Side-chain replacements in a minibinder for L-fuculose-phosphate aldolase

The target was L-fuculose-phosphate aldolase from Eubacteriales.

Target sequence: MDEMTKRLIEAGRTIVEKGLTWGTSGNLSVRRQDRVWITASGTRIGALTEEDILVCDPEGRVVAGKKKPSKETGMHLAVYRERPDAEGIVHCSPFYTTLCACSGIALKTNLFIEAMYYDRKVARIPYFHAGSPELAQGAARAAREAGVIFMSNHGILTLDTCLEEAVMAVEITEQMCKMNVLASMGGFGLTETDSGMVEEFLTGGYYKKVKR

Starting binder sequence: SIDPEEFAKLMEEFARQQLEERLKELKENADDEDGEENVRRFKRWMKELADDFEEILQLRIKRDPDDEDLVARLQKMIASFREFVEAMYKQFQ

In silico complex, binder last:
């Protein structure tokens, strides 16, 4: 079993074990050079096997594997095209994140150290049908500016320089979204870290180095 | 901004939809090798979601405890959602 396949299987298990998605909703990919490893259509990402991973070229042609790739393969490829620095993509439907994507709740993101980093650039796109060219194009345009993309009435897409960081972004975004829901319902405010302090945090070596 | 009661209704509707969809997926894949583990994970997730929903609505109630009509409506939502989750649990017996 190659390294990319192992990473996808472990990532899918982690996502489901942490309650960040369920069932057949979700797809994951890893890109290396001119190849993309992606989950097959109709798979449960928490129980992936080696046979559930396809390898595609940049145009979506299957070069290894016998199953049909995810219906959303085009979306992953379009995002990678817009973000040459990205090597991992997660798409799933965490409860609070998706709830926030279905609502008009305004999100405060600078709530704790991890959210200041992982949610530093967040975008929202409107509803598009799963597997459509419109969804792929919308996600790709948003990916130019953001590593965390809320997809109305659908879920979230995250991208990062490695798959494990894209998974962490989902977990952190879900926690941030839950805090916003609690505050909204409880009628208490959330205090964000001052923007100048956030900038110093991101550039000053106090946490992970900001990637593009 | 969103009216908190309307947000509670949205959250309940979304929670019901998510639970029903995931139950359907679980039933369609019941013969899979990890079926028993999937049932256990779903039960845990249902419990966590039901607890979260009640906690969130109780926070809203504590905000305006003297608004008797609002309190009654939110308590009814909590009870209704609990009944829904209990009915889903019975599908695993």
């Amino acid at each position: 079993m190659d390294e990319m396949t192992k990473r996808l299987i472990e990532a899918g298990r982690t996502i489901v074990e942490k309650g960040l998605t369920w069932g057949t909703s979700g797809n994951l990919s890893v890109r290396r050079q001119d190849r993309v490893w992606i989950t097959a259509s109709g798979t449960r990402i928490g129980a992936l096997t080696e046979e559930d991973i396809l390898v595609c070229d940049p145009e979506g042609r299957v070069v290894a594997g016998k199953k049909k790739p995810s219906k959303e393969t085009g979306m992953h490829l379009a995002v990678y095209r817009e973000r040459p620095d990205a090597e991992g993509i997660v798409h799933c439907s965490p409860f609070y994140t998706t709830l926030c994507a279905c609502s008009g709740i305004a999100l405060k993101t600078n709530l704790f150290i991890e959210a200041m980093y992982y949610d530093r650039k967040v975008a929202r796109i409107p509803y598009f049908h799963a597997g459509s060219p419109e969804l792929a194009q919308g996600a790709a345009r948003a990916a130019r500016e953001a590593g965390v993309i809320f997809m109305s009435n659908h879920g979230i897409l995250t991208l990062d320089t490695c798959l494990e960081e894209a998974v962490m972004a989902v977990e952190i975004t879900e926690q941030m979204c839950k805090m916003n829901v609690l505050a909204s319902m409880g009628g208490f405010g959330l205090t964000e870290t001052d923007s100048g302090m956030v900038e110093e945090f991101l550039t000053g070596g106090y946490y992970k180095k900001v990637k593009r | 901004s969103i009216d908190p009661e309307e947000f509670a209704k949205l959250m309940e509707e979304f929670a019901r939809q998510q639970l029903e969809e995931r139950l359907k997926e679980l039933k369609e894949n019941a013969d899979d090798e990890d079926g028993e583990e999937n049932v256990r994970r779903f039960k845990r997730w249902m419990k966590e979601l039901a607890d979260d929903f009640e906690e969130i609505l109780q926070l809203r109630i504590k905000r305006d405890p003297d608004d008797e009509d609002l309190v009654a409506r939110l308590q009814k939502m909590i009870a209704s959602f609990r009944e829904f989750v209990e009915a889903m649990y019975k599908q695993f017996q």

All structures and effects described here came from computational prediction rather than measurement, and real binding may differ.

The first design introduced F42Y into the starting binder, and predicted affinity was essentially unchanged. Neither ring made a steady contact with the target from this position in the second helix, so the added hydroxyl had no evident partner. Elsewhere, a salt bridge between binder D34 and target R44 disappeared at no apparent cost. The starting binder remained the template, meaning the best design so far, from which each new design was made and against which it was compared.

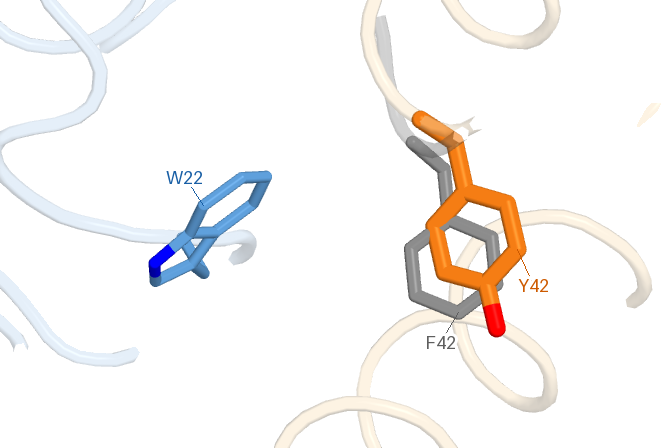
F42Y near target W22, with the old side chain in gray, the new one in orange and the target's residues in blue. Each close-up shows one of several predicted models, with close polar atoms joined by dashes; the text follows the consensus of the predictions, so the two can differ.

The replacement M46A, also in the second helix, was predicted to improve binding. Neither methionine nor alanine was in steady contact with the target, so the contacts did not explain the gain. The smaller side chain may have altered how the binder's helices fitted together, and alanine is well suited to a helix. This design became the template.

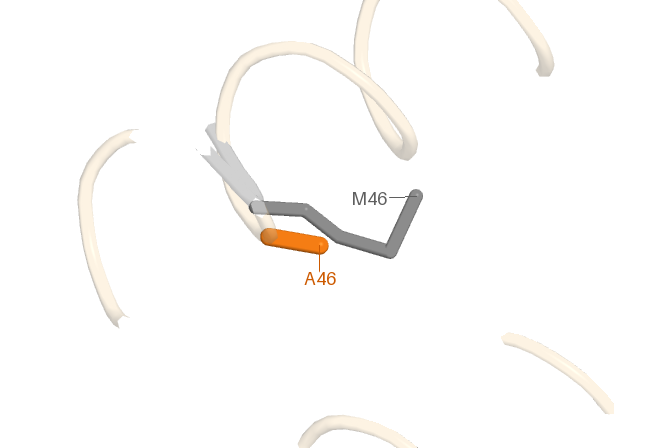
M46A, with no target residue close enough to be drawn.

E25D, in the first helix, was expected to enhance affinity greatly. The glutamate had rested against target G23 and formed hydrogen bonds with T24, including its backbone. Aspartate, shorter by one methylene group, instead lay against target W22, hydrogen-bonded to it and formed a salt bridge with target R44. The shorter reach apparently placed the same negative charge where it could engage both partners. Farther away, binder P4 met target G187, and binder F7 exchanged target S103 for I105 and S184, while the L10 contact with S103 and the D34 bridge to target R44 were lost. The template now carried both M46A and E25D.

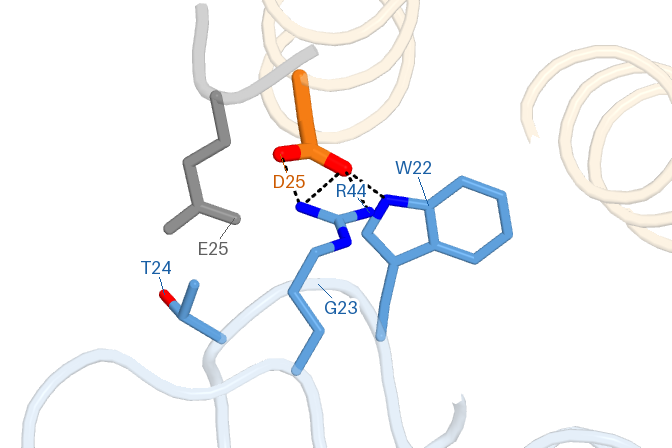
E25D with target W22, G23, T24 and R44.

With E37T, predicted binding stayed about the same. The glutamate, in the second helix, had been close to the like charge of target E17, whereas threonine made no steady target contact. The binder's own R40 and R44 gained salt bridges to E17, and the latter also hydrogen-bonded to its backbone. These apparently favorable changes brought no net benefit, perhaps because water screens exposed charges, and the replacement was not kept.

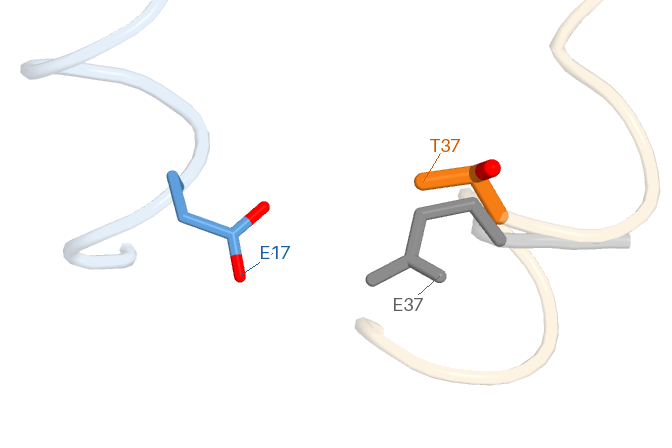
E37T with target E17.

Predicted affinity was much lower after W45N. The tryptophan had extended from the second helix to target F95, whereas asparagine touched target W22 instead. The binder shifted on the target and lost the contacts of its P4 with G187, F7 with S184 and M11 with M185. A small amide probably could not replace the broad indole surface that had helped to cover F95 and position the binder. The template retained W45.

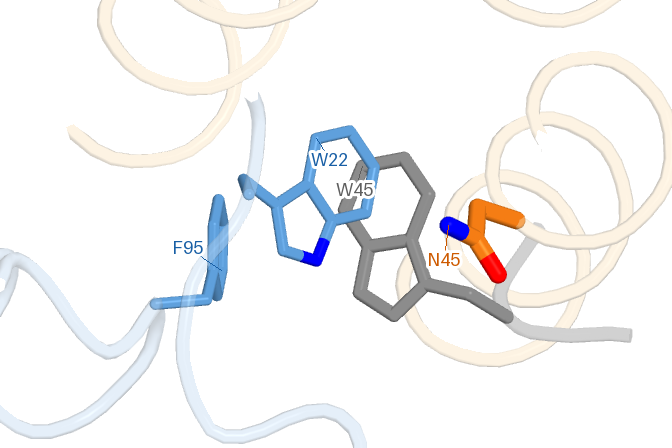
W45N with target W22 and F95.

The design carrying F42D was predicted to impair binding severely. In the current template, unlike the starting binder, F42 touched target W22; aspartate made no steady target contact. Binder D25 also lost its hydrogen bond and close contact with W22. Since tyrosine had been tolerated earlier, albeit in a different background, the position probably needed an aromatic or similarly bulky group, whether to support the binder's fold or the site around W22. The replacement was discarded.

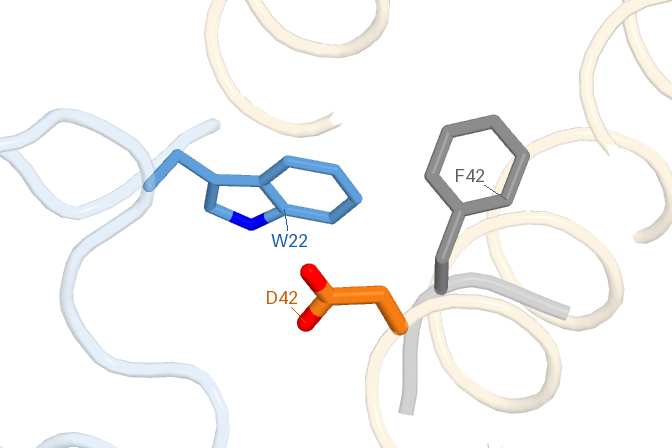
F42D with target W22.

A15F, in the first helix, was expected to reduce affinity sharply and was not adopted. Both alanine and phenylalanine contacted target F95, so the larger side chain found no additional partner. Although binder F14 gained a contact with target C102, the binder's N-terminal end lost those of I2 with I105, P4 with G187 and F7 with V181. The likely explanation was crowding, with a methyl group letting the helix approach F95 in a way that a second ring did not.

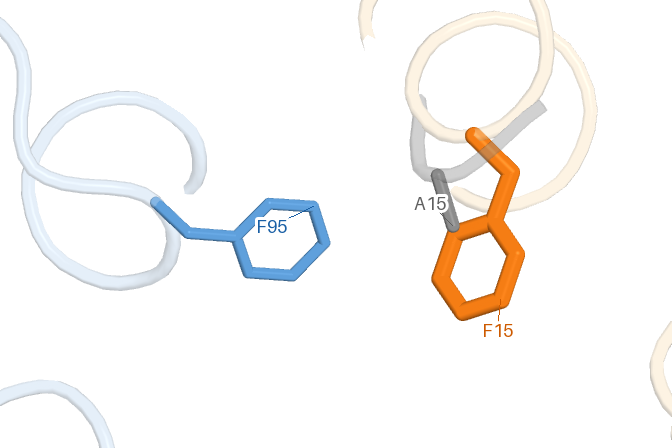
A15F with target F95.

For R22G, predicted binding was far weaker. The binder's arginine, in the first helix, had lain against target W22, with which glycine made only marginal contact. Binder P4 also left target G187, and F7 moved from I105 and S184 to S103. Arginine can offer an indole ring both a long aliphatic stem and a flat, positively charged end, and losing that surface was a plausible cause. The flexibility of glycine may have weakened the helix as well. The template was left as it was.

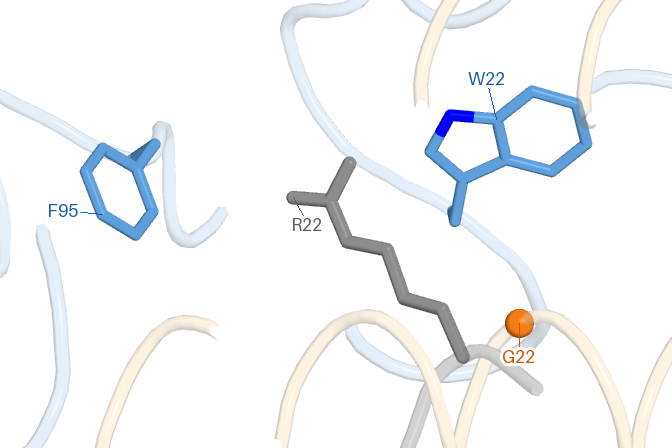
R22G with target W22 and F95.

The next design, F53H, had a much lower predicted affinity and was set aside. Phenylalanine at this position in the second helix had contacted target M185, but histidine made no steady contact, and binder L57 lost its hold on the same methionine. The smaller, more polar ring probably suited this nonpolar patch poorly and may have disturbed the neighboring turn of the helix.

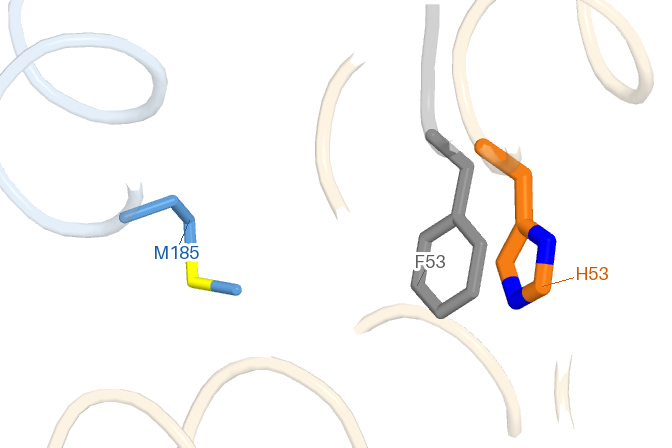
F53H with target M185.

R22Y was predicted to impair binding substantially. Tyrosine still touched target W22, as arginine had, but the binder settled in a different position. Its P4 moved from target G187 to M185, while F7 lost S184 and M11 lost M185. Taken with the glycine design, this suggested that simply covering W22 was insufficient and that the shape or charge of arginine mattered. Arginine stayed in the template.

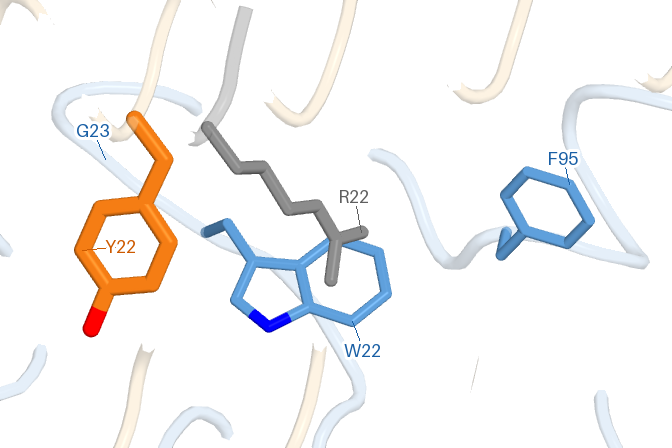
R22Y with target W22, G23 and F95.

After R22K, predicted binding was also much weaker, and the replacement was dropped. Lysine preserved the positive charge and the contact with target W22. The second helix even gained interactions, including binder I56 with target Y96 and a hydrogen bond from binder R63 to the backbone of S184, but P4, F7 and M11 lost the same partners as in the tyrosine design. The inference that fitted glycine, tyrosine and lysine alike was that the site favored arginine's particular combination of reach and a flat, charged guanidinium group.

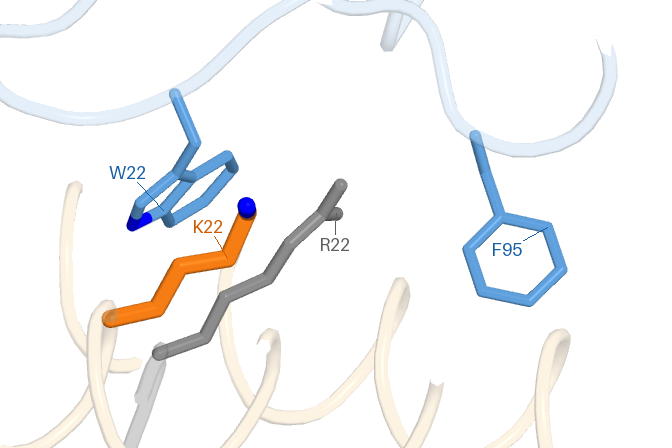
R22K with target W22 and F95.

I56L was expected to reduce affinity, though less drastically. Both isomers reached from the second helix to target L182 and M185, so the local partners did not account for the difference. Binder P4 lost target G187 and F7 lost I105, while L10 gained S103. Moving the branch point of the side chain may have slightly changed how the helices sat on the target. The template kept isoleucine.

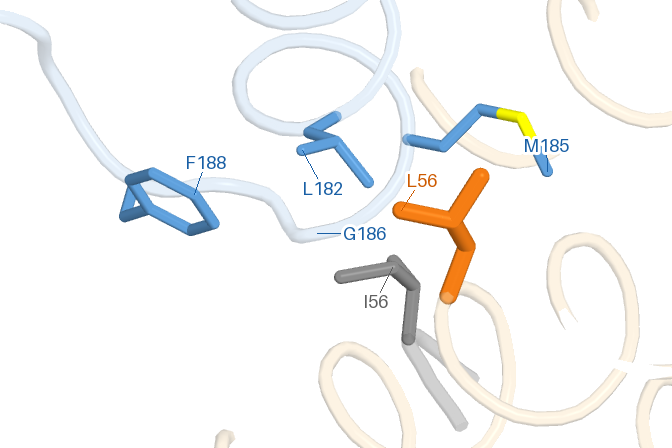
I56L with target L182, M185, G186 and F188.

The replacement F7N left predicted affinity roughly where it had been. Near the start of the first helix, phenylalanine had touched target I105, V181, S184 and M185. Asparagine retained only S184 but added a hydrogen bond to its backbone. Binder M11 picked up V181, and binder I2 lost I105. The new hydrogen bond and the M11 contact may have offset the missing ring, showing that a well-connected residue need not be indispensable. With no gain, F7N was not carried forward.

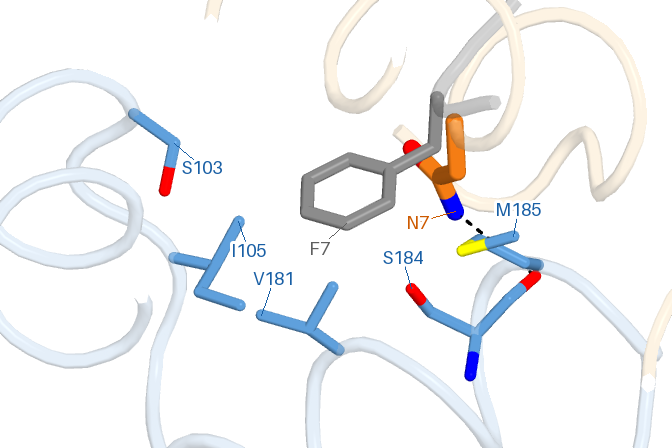
F7N with target S103, I105, V181, S184 and M185.

S1G had no appreciable effect on predicted binding. Neither serine nor glycine made steady contact with the target, as might be anticipated at a loose chain end, and the template was unchanged.

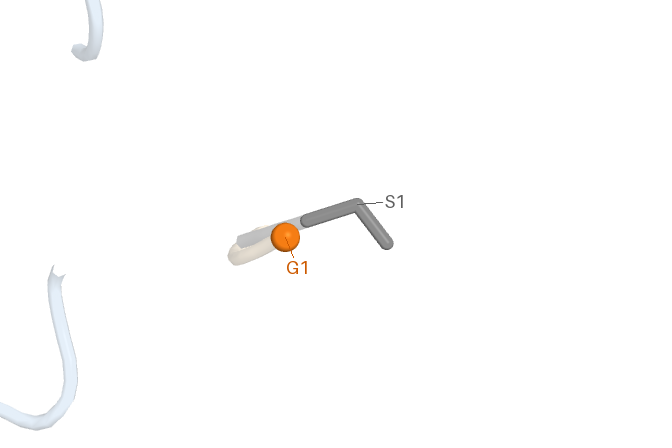
S1G, which had no target residue near enough to be shown.

With Q18L, in the first helix, predicted affinity was far lower. Both glutamine and leucine contacted target F95. Binder I56 and R60 gained contacts with target Y96 and M185, respectively, but I2 lost I105, P4 lost G187 and F7 lost S184. A more hydrophobic neighbor might have seemed suitable for F95, and the local contacts did not show why it fared poorly. Branched leucine may have fitted less well than the slimmer glutamine with its polar tip. The replacement was not retained.

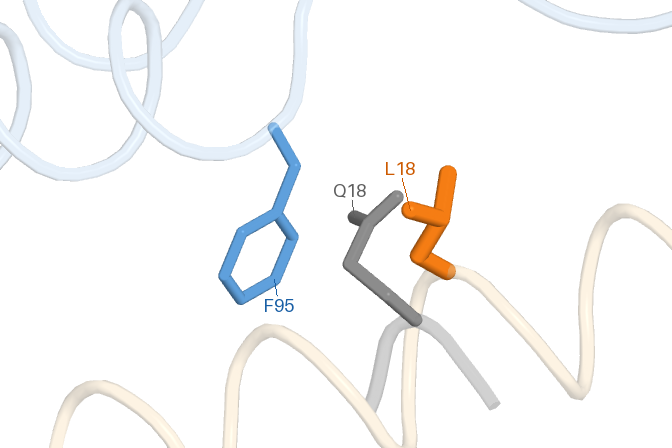
Q18L with target F95.

F14M was predicted to impair binding. Methionine reached the same target residues from the first helix as phenylalanine had, namely F95, T98 and L99. However, binder D25 lost its hydrogen bond to target W22, L26 lost contact with that tryptophan, and P4 left G187. The rigid ring probably filled this largely nonpolar site better and steadied the helix more than a flexible chain could. The template kept F14.

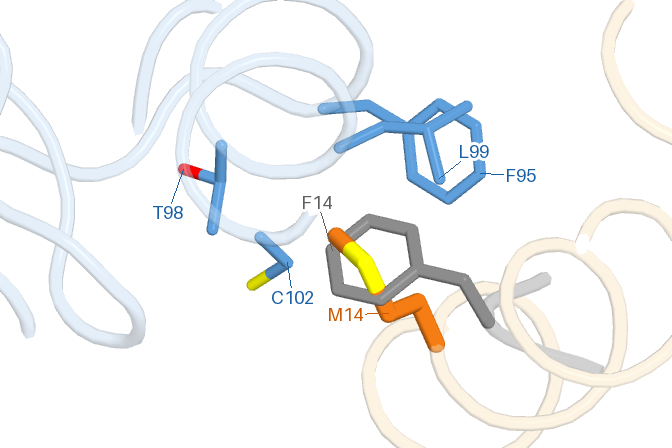
F14M with target F95, T98, L99 and C102.

The best design overall was therefore the one carrying M46A and E25D. Its predicted binding was much stronger than that of the starting binder, and its interface was modelled with confidence.

Final binder sequence: SIDPEEFAKLMEEFARQQLEERLKDLKENADDEDGEENVRRFKRWAKELADDFEEILQLRIKRDPDDEDLVARLQKMIASFREFVEAMYKQFQ

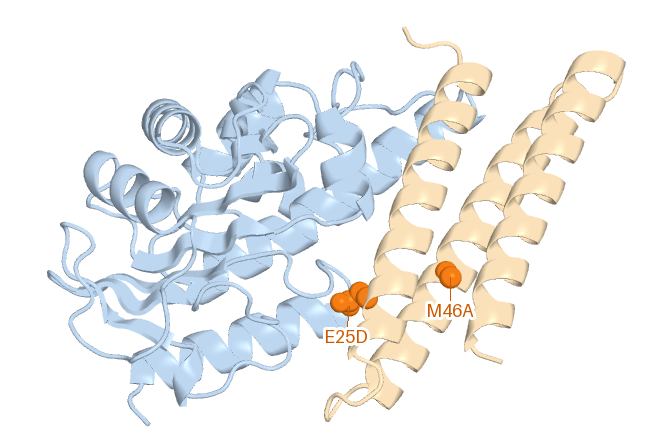
The final complex, with the target in pale blue, the binder in pale orange and the side chains that differ from the start as orange spheres.

Taken together, the predictions favored a binder that fitted three regions of the target closely. At target W22 and R44, they favored a short acidic residue at binder position 25, arginine at 22 and an aromatic ring at 42. Around target F95, T98 and L99, they favored large aromatic residues at binder positions 14 and 45, a small alanine at 15 and glutamine at 18. At target L182 and M185, they favored phenylalanine at binder position 53 and isoleucine at 56. Away from the interface, alanine was preferred to methionine at binder position 46, while positions 1, 7 and 37 tolerated the replacements tried.

The changes to avoid, according to the predictions, were small polar or charged groups in place of the aromatic residues at binder positions 42, 45 and 53, and added bulk at 15. Even conservative replacements such as R22K and I56L lowered predicted affinity while keeping their immediate partners. Nearly every unfavorable design also lost the contact between binder P4 and target G187, which suggested that the predictions favored side chains that preserved the seating of the whole binder as well as their own contacts.